# Mutations in a minibinder against a glutathione S-transferase N-terminal domain-containing protein

The target is a glutathione S-transferase N-terminal domain-containing protein from Hyphomicrobiales.

Target sequence: MSDTVFKPSVYLLHGCPFCMKLRLFLLEAKLIDQVDILLVKSDSDELRHVKEKLAVYLPKVGFPTVELTPGQYMAESDDIIAWFAEGAGIDIETLPTFQDFASGIFNRHLGLYRENMQLKQQTT

The binder is a 94-residue minibinder with this starting sequence: NNYYKQLYKKLLQEAYDKIRDLVEAYEDGDISLDDAAERVLEVLRDFFADTKGIEVDEDIIEAYGDLLMKYDYDSYSFDDLQAVADAFEAALAQ

Predicted starting complex, target first:
């Protein structure tokens, strides 16, 4: 049996704000070199192939997803970030670029989804 | 206004029952997660159309927006469907 150290594989969807949140964390925390990044485009043959590959292990394939150890997968961007931060002893509150994206641009994007629904509720 | 409160509560109950049934159908293995998510989003769309002009509970707006954003980016999970059901349940308890 091999004793080699497994390098986590991080599956990302291009243009996805949840995926960008994880990427910014990994970059600012200086963890990006400890993972293999697999970035796929929406509406591509590569996306279909990745979904088929991952569906063997997951009841629902979503992005981002990480293979933490062989055959062991984790989804949900905030859960993945927490796992890496705990493992590296990093306090994510001390990462200013990540925090600016997560509580700024990401939250504003989500707010636009919520605002759009509220506007559809108005009778004007 | 008592009429609108009664109408809203009726619409909440009807939507909640449909969402609960879909969550249970997924848990029982009768439908896929993708099918459950698409149908929950249809229930939410209809609920928001039926409640036009009525103030909807903030927790429902948040859960719907969160689910829809995650759905658009292929990032949703069962927990997001459960969060929608929980928001309706909380609104009905008031």
């Amino acid at each position: 049996m091999s004793d080699t150290v497994f390098k986590p594989s991080v599956y990302l969807l291009h243009g996805c704000p949840f995926c960008m949140k994880l990427r910014l964390f990994l970059l600012e925390a200086k963890l990006i070199d400890q993972v293999d990044i697999l970035l796929v485009k929406s509406d591509s043959d590569e996306l279909r192939h990745v979904k088929e590959k991952l569906a063997v292990y997951l009841p629902k394939v979503g992005f981002p997803t990480v293979e933490l150890t062989p055959g062991q997968y984790m989804a949900e961007s905030d859960d993945i970030i927490a796992w890496f931060a705990e493992g590296a002893g990093i306090d994510i509150e001390t990462l200013p670029t990540f925090q600016d994206f997560a509580s700024g641009i990401f939250n504003r994007h989500l707010g636009l989804y919520r605002e759009n629904m509220q506007l559809k509720q108005q009778t004007t | 206004n008592n009429y609108y409160k009664q109408l809203y509560k009726k619409l909440l109950q009807e939507a909640y029952d449909k969402i609960r049934d879909l969550v249970e159908a997924y848990e029982d293995g009768d439908i896929s997660l993708d099918d459950a998510a698409e149908r929950v989003l249809e229930v939410l769309r209809d609920f928001f159309a039926d409640t036009k002009g009525i103030e909807v509970d903030e927790d429902i707006i948040e859960a719907y927006g969160d689910l829809l954003m995650k759905y658009d980016y292929d990032s949703y999970s069962f927990d997001d469907l459960q969060a929608v059901a929980d928001a309706f349940e909380a609104a009905l308890a008031q």

The site includes target C16, P17 and F18, loop residues K60, F63 and E76, and a helical stretch from F106 to Q121. The binder meets it mainly through helices 2 and 3 and the loops that follow them. All structures and binding outcomes here come from computational prediction, not measurement.

Each step mutates the best binder so far, called the incumbent, and is compared with it.

## Step 1: Y73->L

With Y73->L, in binder helix 3, the modelled interface deteriorates sharply. The tyrosine lies against target C16, P17, F18 and H109, whereas the leucine variant cannot be placed reliably. Leucine may be too small to cover this patch. The starting design remains the incumbent.

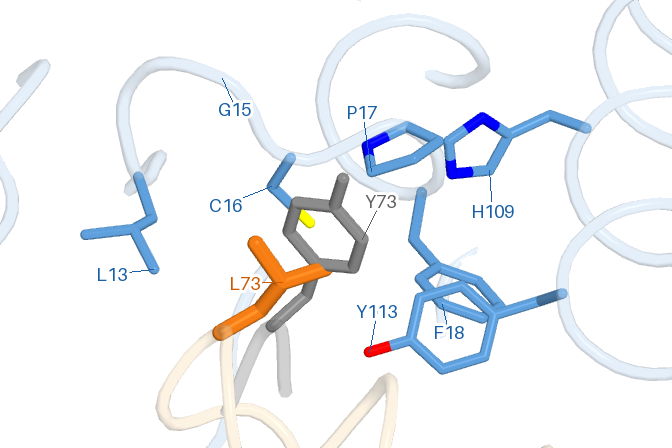
Y73->L near target C16, P17, F18 and H109, with the old side chain gray, the new one orange and target residues blue. In every panel, a dashed line is a polar contact in that particular model; the text goes by what most predictions agree on, which may be fewer bonds.

## Step 2: K52->M, Y64->F and S75->N

This variant combines K52->M and S75->N, in loops, with Y64->F in helix 3. It is predicted to bind worse and is dropped. Originally, binder K52 touches target Q121, Y64 touches target M117, and S75 meets target F18 and F63. No dependable pose emerges for the variant, so contacts cannot identify the cause.

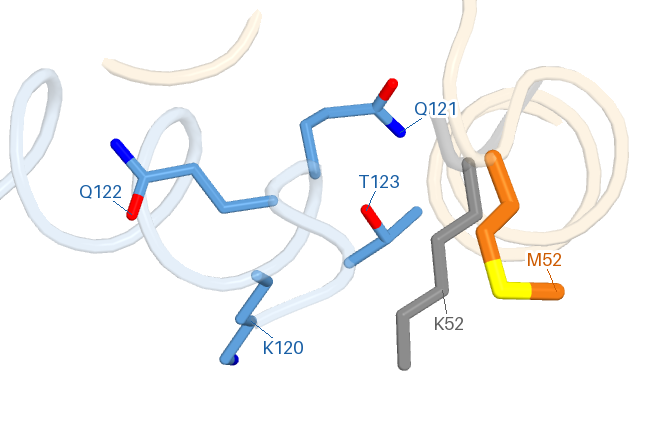
K52->M near target Q121, with the variant laid onto the incumbent's pose.

## Step 3: S75->N

Alone, S75->N leaves predicted binding about the same and is not kept. Like serine, asparagine touches target F18 and hydrogen-bonds to the target F63 backbone, although binder S77 loses its hydrogen bond to target E76. The previous decline therefore probably involves one or both of the other mutations.

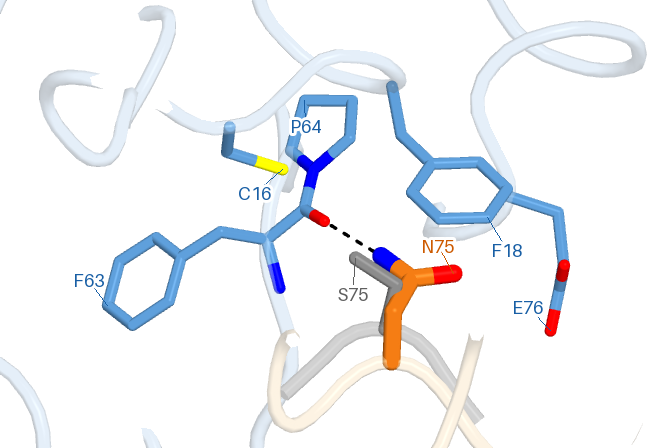
S75->N beside target F18, F63 and E76.

## Step 4: D66->Y

The helix 3 mutation D66->Y improves the modelled interface and enters the incumbent. Aspartate touches target L110 and forms a salt bridge with target R114. Tyrosine gives up the bridge but reaches both F18 and L110 on the target. Covering this hydrophobic surface apparently outweighs losing the charge pair and a backbone hydrogen bond between binder F48 and target Q121.

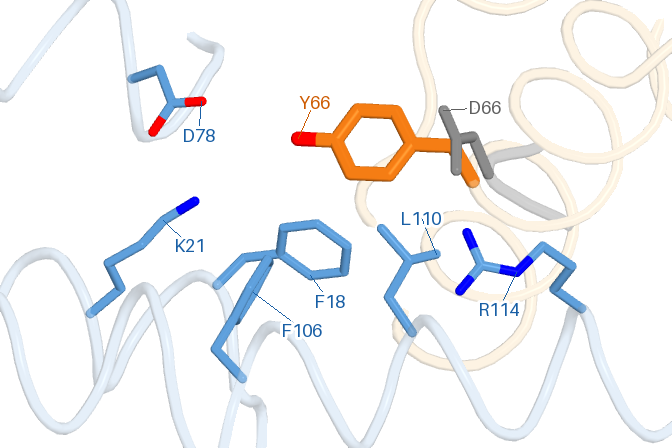
D66->Y with target F18, L110 and R114.

## Step 5: F48->M, K70->R and D74->I

With F48->M in helix 2, K70->R in helix 3 and D74->I in the following loop, the design is predicted to bind better. All three carry forward.

Binder position 74 exchanges salt bridges to target K51 and K60 for hydrophobic contact with target L13, L47 and F63, retaining its backbone hydrogen bond to F63. Binder R70 preserves lysine's contact with target F18 and salt bridge to E76, while binder M48 stays on target Q121 but leaves M117. Binder D80 also no longer sits near the like-charged target E76. The new hydrophobic packing is a plausible cause, but no mutation is tested separately.

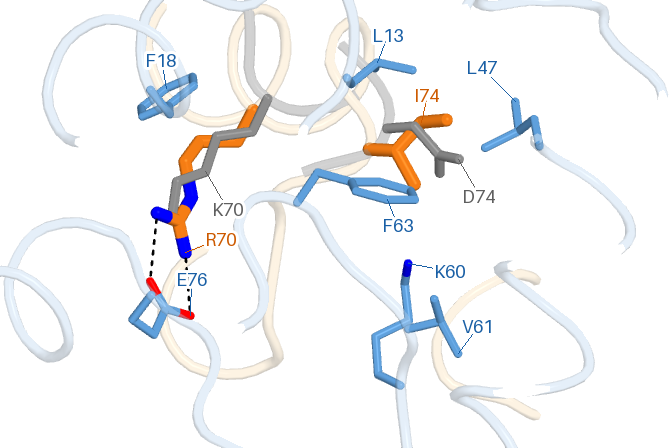
D74->I and K70->R among target L13, F18, L47, F63 and E76.

## Step 6: I74->Y

The I74->Y variant is predicted to bind far worse, so isoleucine stays. Tyrosine still touches target L13 and L47 and keeps the backbone hydrogen bond, but no longer rests against target F63. Its long, rigid, polar-tipped side chain may fit this space poorly.

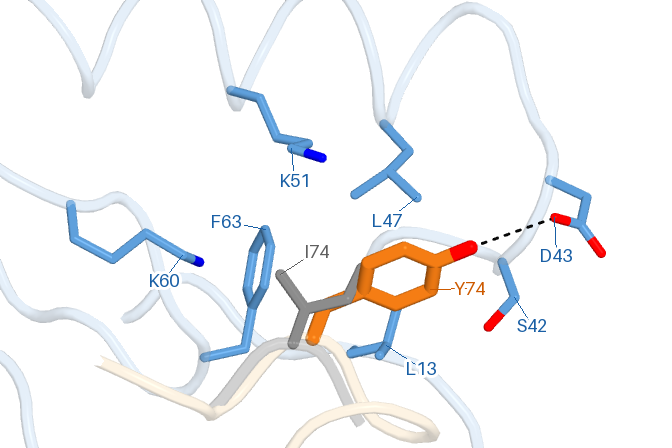
I74->Y near target L13, L47 and F63.

## Step 7: Y73->H

Y73->H causes a large deterioration in the modelled interface and is rejected. In the incumbent, tyrosine spans target G15 through F18 and hydrogen-bonds to target H109. Histidine retains target C16, P17 and F18 but loses G15 and the hydrogen bond. Together with the leucine result, this suggests that tyrosine's reach and hydroxyl suit the site.

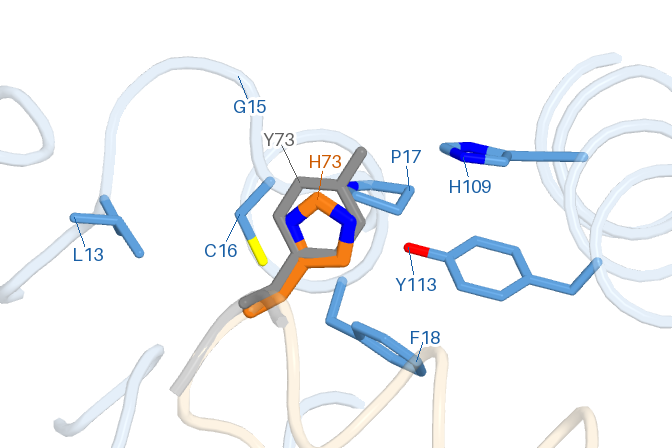
Y73->H beside target G15 through F18 and H109.

## Step 8: Y64->A

Trimming a helix 3 side chain with Y64->A improves predicted binding and gives a new incumbent. Alanine still touches target M117, and binder R45 and M48 gain contact with target K120. Removing the ring may let helix 2 settle closer to the target.

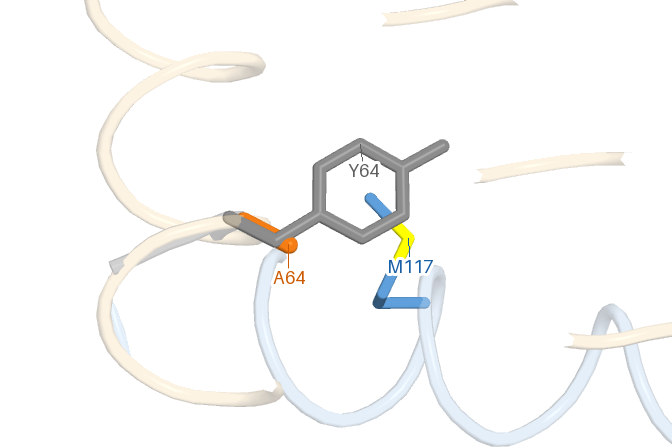
Y64->A next to target M117.

## Step 9: A64->V

After A64->V, the modelled interface deteriorates, and alanine is retained. Valine also touches target M117, but binder R45 and M48 lose target K120. Backbone hydrogen bonds shift too: target Q121 gains binder G53 and loses binder I54, while binder E62 gains one to target R114. Extra bulk seems to undo the closer fit, and valine is generally less suited to helices.

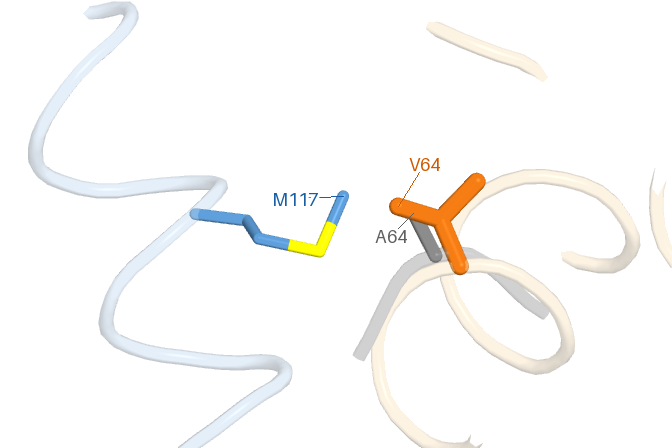
A64->V next to target M117.

## Step 10: R45->D and E62->D

Pairing R45->D in helix 2 with E62->D in helix 3 yields a design predicted to bind better, which becomes the incumbent. Binder R45 places a positive charge near target K120, whereas aspartate forms a salt bridge with it. Binder D62 keeps glutamate's contact with target R114 and adds a salt bridge, and binder E58 now pairs with that arginine too. Better charge matching probably explains the gain, though each mutation's share is unknown.

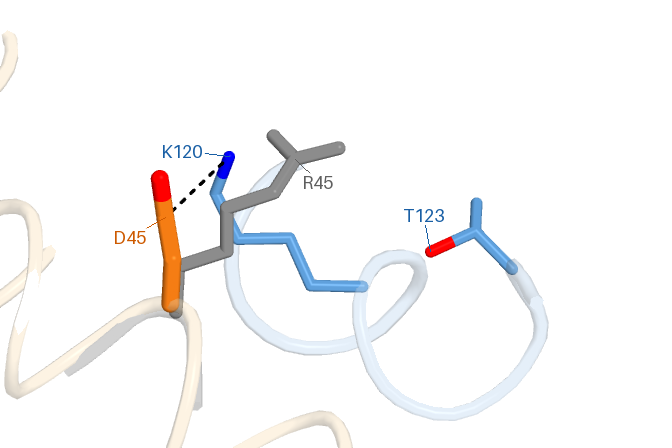
R45->D near target K120 and T123.

## Step 11: M69->E and I74->Q

Together, M69->E in helix 3 and I74->Q in the loop make predicted binding far worse, and neither is kept. Methionine sits among target P17, F18, F106, H109, L110 and Y113. Glutamate hydrogen-bonds to target H109 but loses P17 and F106. Glutamine keeps the backbone bond but trades packing against target L13 and F63 for a hydrogen bond to target K51. Binder Y66 also loses target F18. Both mutations put polar groups into largely hydrophobic surroundings, so either could be responsible.

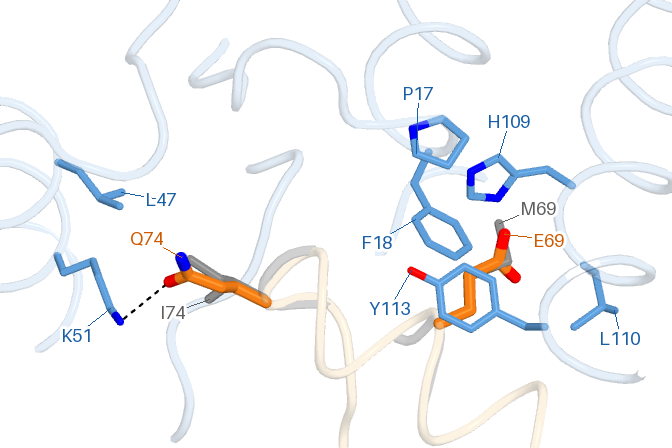
M69->E and I74->Q with target P17, F18, K51 and H109.

## Step 12: G65->Q

With G65->Q, in helix 3, the modelled interface deteriorates greatly, so glycine stays. Glycine only grazes target L110, Y113, R114 and M117. Glutamine presses against the first three, while binder M48, I61 and D62 lose packing against target K120, Q118 and R114, respectively. The added side chain probably wedges the helices apart.

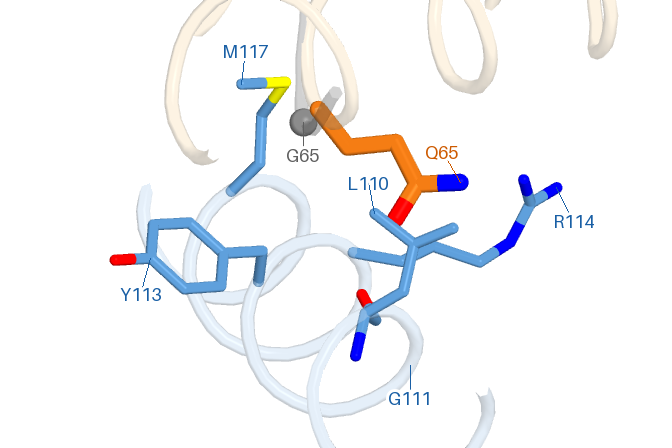
G65->Q facing target L110, Y113, R114 and M117.

## Step 13: D62->Q

D62->Q leaves the modelled interface about as good as before, and the incumbent stands. Glutamine still touches target R114 and gains a backbone hydrogen bond to it, but the salt bridges from binder positions 58 and 62 disappear. Those bridges thus appear replaceable.

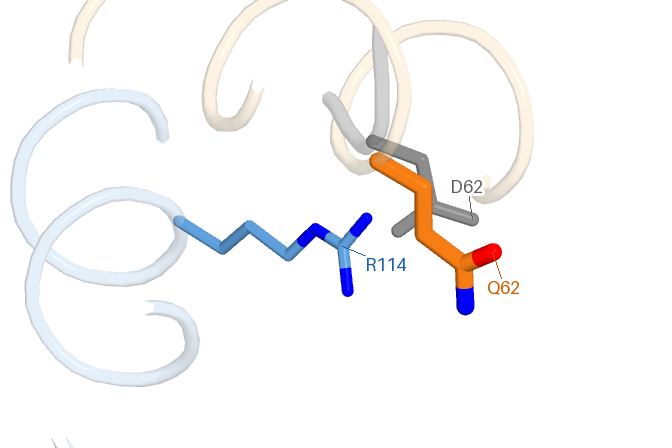
D62->Q beside target R114.

## Step 14: G65->A, M69->F and R70->K

A variant carrying G65->A, M69->F and R70->K, all in helix 3, is predicted to bind worse and is set aside. Phenylalanine and lysine keep their predecessors' partners, while alanine rests on target Y113 and R114. Some contacts form elsewhere, but binder D45 and I61 lose packing against target K120 and Q118, and binder Y73 touches target H109 without its hydrogen bond. Added bulk at binder position 65 or 69 may shift the helix, although the effects cannot be separated.

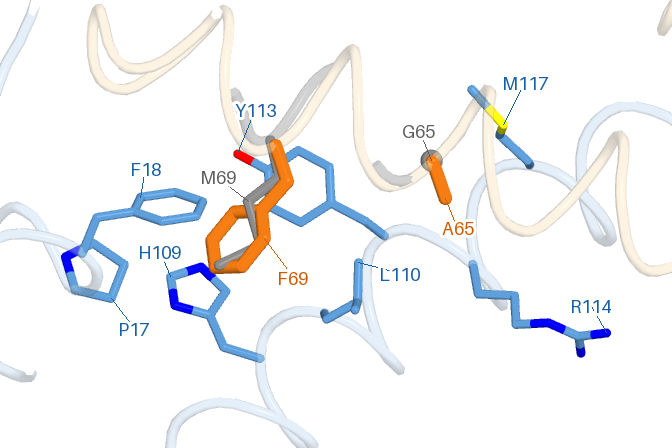
M69->F and G65->A among target F18, H109, L110, Y113 and R114.

## Step 15: K52->S

Predicted binding is essentially unchanged by the loop mutation K52->S, which is not adopted. Lysine only brushes target Q121, whereas serine hydrogen-bonds to its backbone. At this edge of the site, the bond may merely replace one with water.

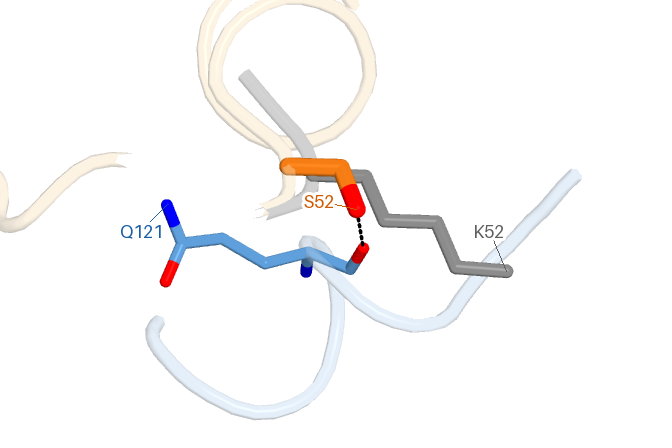
K52->S near target Q121.

## Step 16: D62->L and S75->I

Combining D62->L with S75->I makes the modelled interface much worse, and both are discarded. In the incumbent, binder D62 pairs with target R114, and binder S75 hydrogen-bonds to the target F63 backbone. Neither new side chain can make such polar interactions, but the variant's placement is too uncertain to assign a cause.

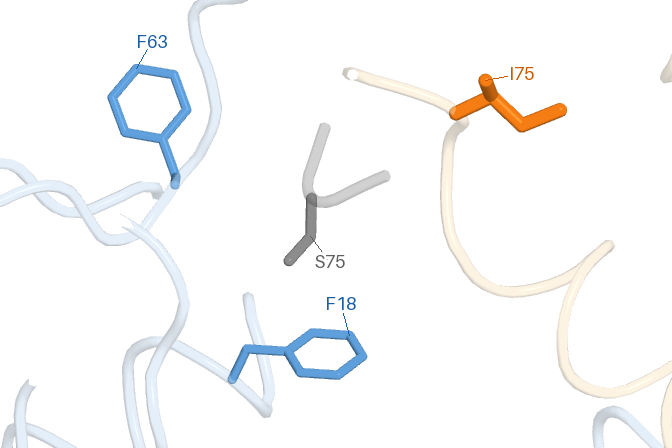
S75->I near target F18 and F63, with the variant laid onto the incumbent's pose.

## Step 17: S75->W

The S75->W variant is predicted to bind far worse, so serine stays. Tryptophan leaves target F18 and spreads over target L13, L47, K51, V61, G62 and F63. Serine's hydrogen bond disappears, and binder I74 loses both its packing and its backbone bond with target F63. The large ring appears to displace the loop despite its broader contact.

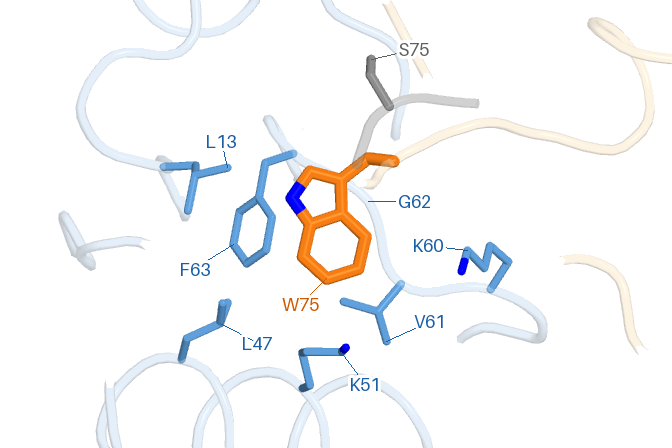
S75->W among target L13, L47, K51, V61, G62 and F63.

## The best design and what the predictions favor

The best design is the incumbent from step 10, predicted to bind far better than the start, with a confidently modelled interface. It carries R45->D, F48->M, E62->D, Y64->A, D66->Y, K70->R and D74->I.

Final sequence: NNYYKQLYKKLLQEAYDKIRDLVEAYEDGDISLDDAAERVLEVLDDFMADTKGIEVDEDIIDAAGYLLMRYDYISYSFDDLQAVADAFEAALAQ

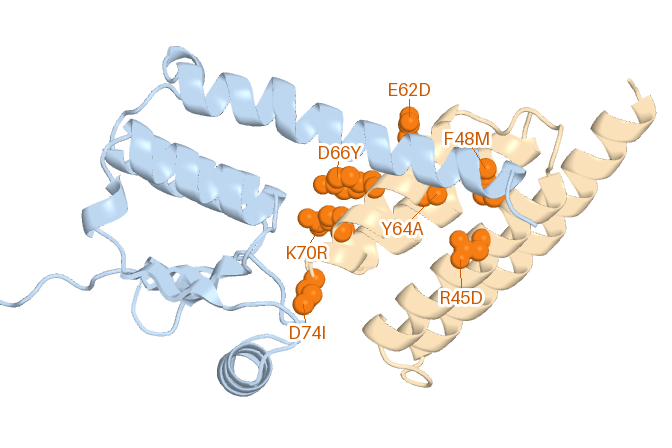
The final complex, with the target pale blue, the binder pale orange and side chains that differ from the start as orange spheres.

The predictions favor a hydrophobic center in which binder Y66, M69 and Y73 surround target F18, with Y73 also hydrogen-bonding to target H109. In the adjacent binder loop, they favor isoleucine at 74 and a small polar residue, serine or asparagine, at 75, both bonded to the target F63 backbone. Along the target helix, small residues fare best: alanine at binder position 64 and glycine at 65. At the edges, binder D45, D62 and R70 complement target K120, R114 and E76, although glutamine serves about equally at 62.

The predictions disfavor shortening binder Y73, adding bulk at 64 or 65, and placing large rings at 74 or 75. Making 69 and 74 polar together also fares poorly, even though it creates new hydrogen bonds.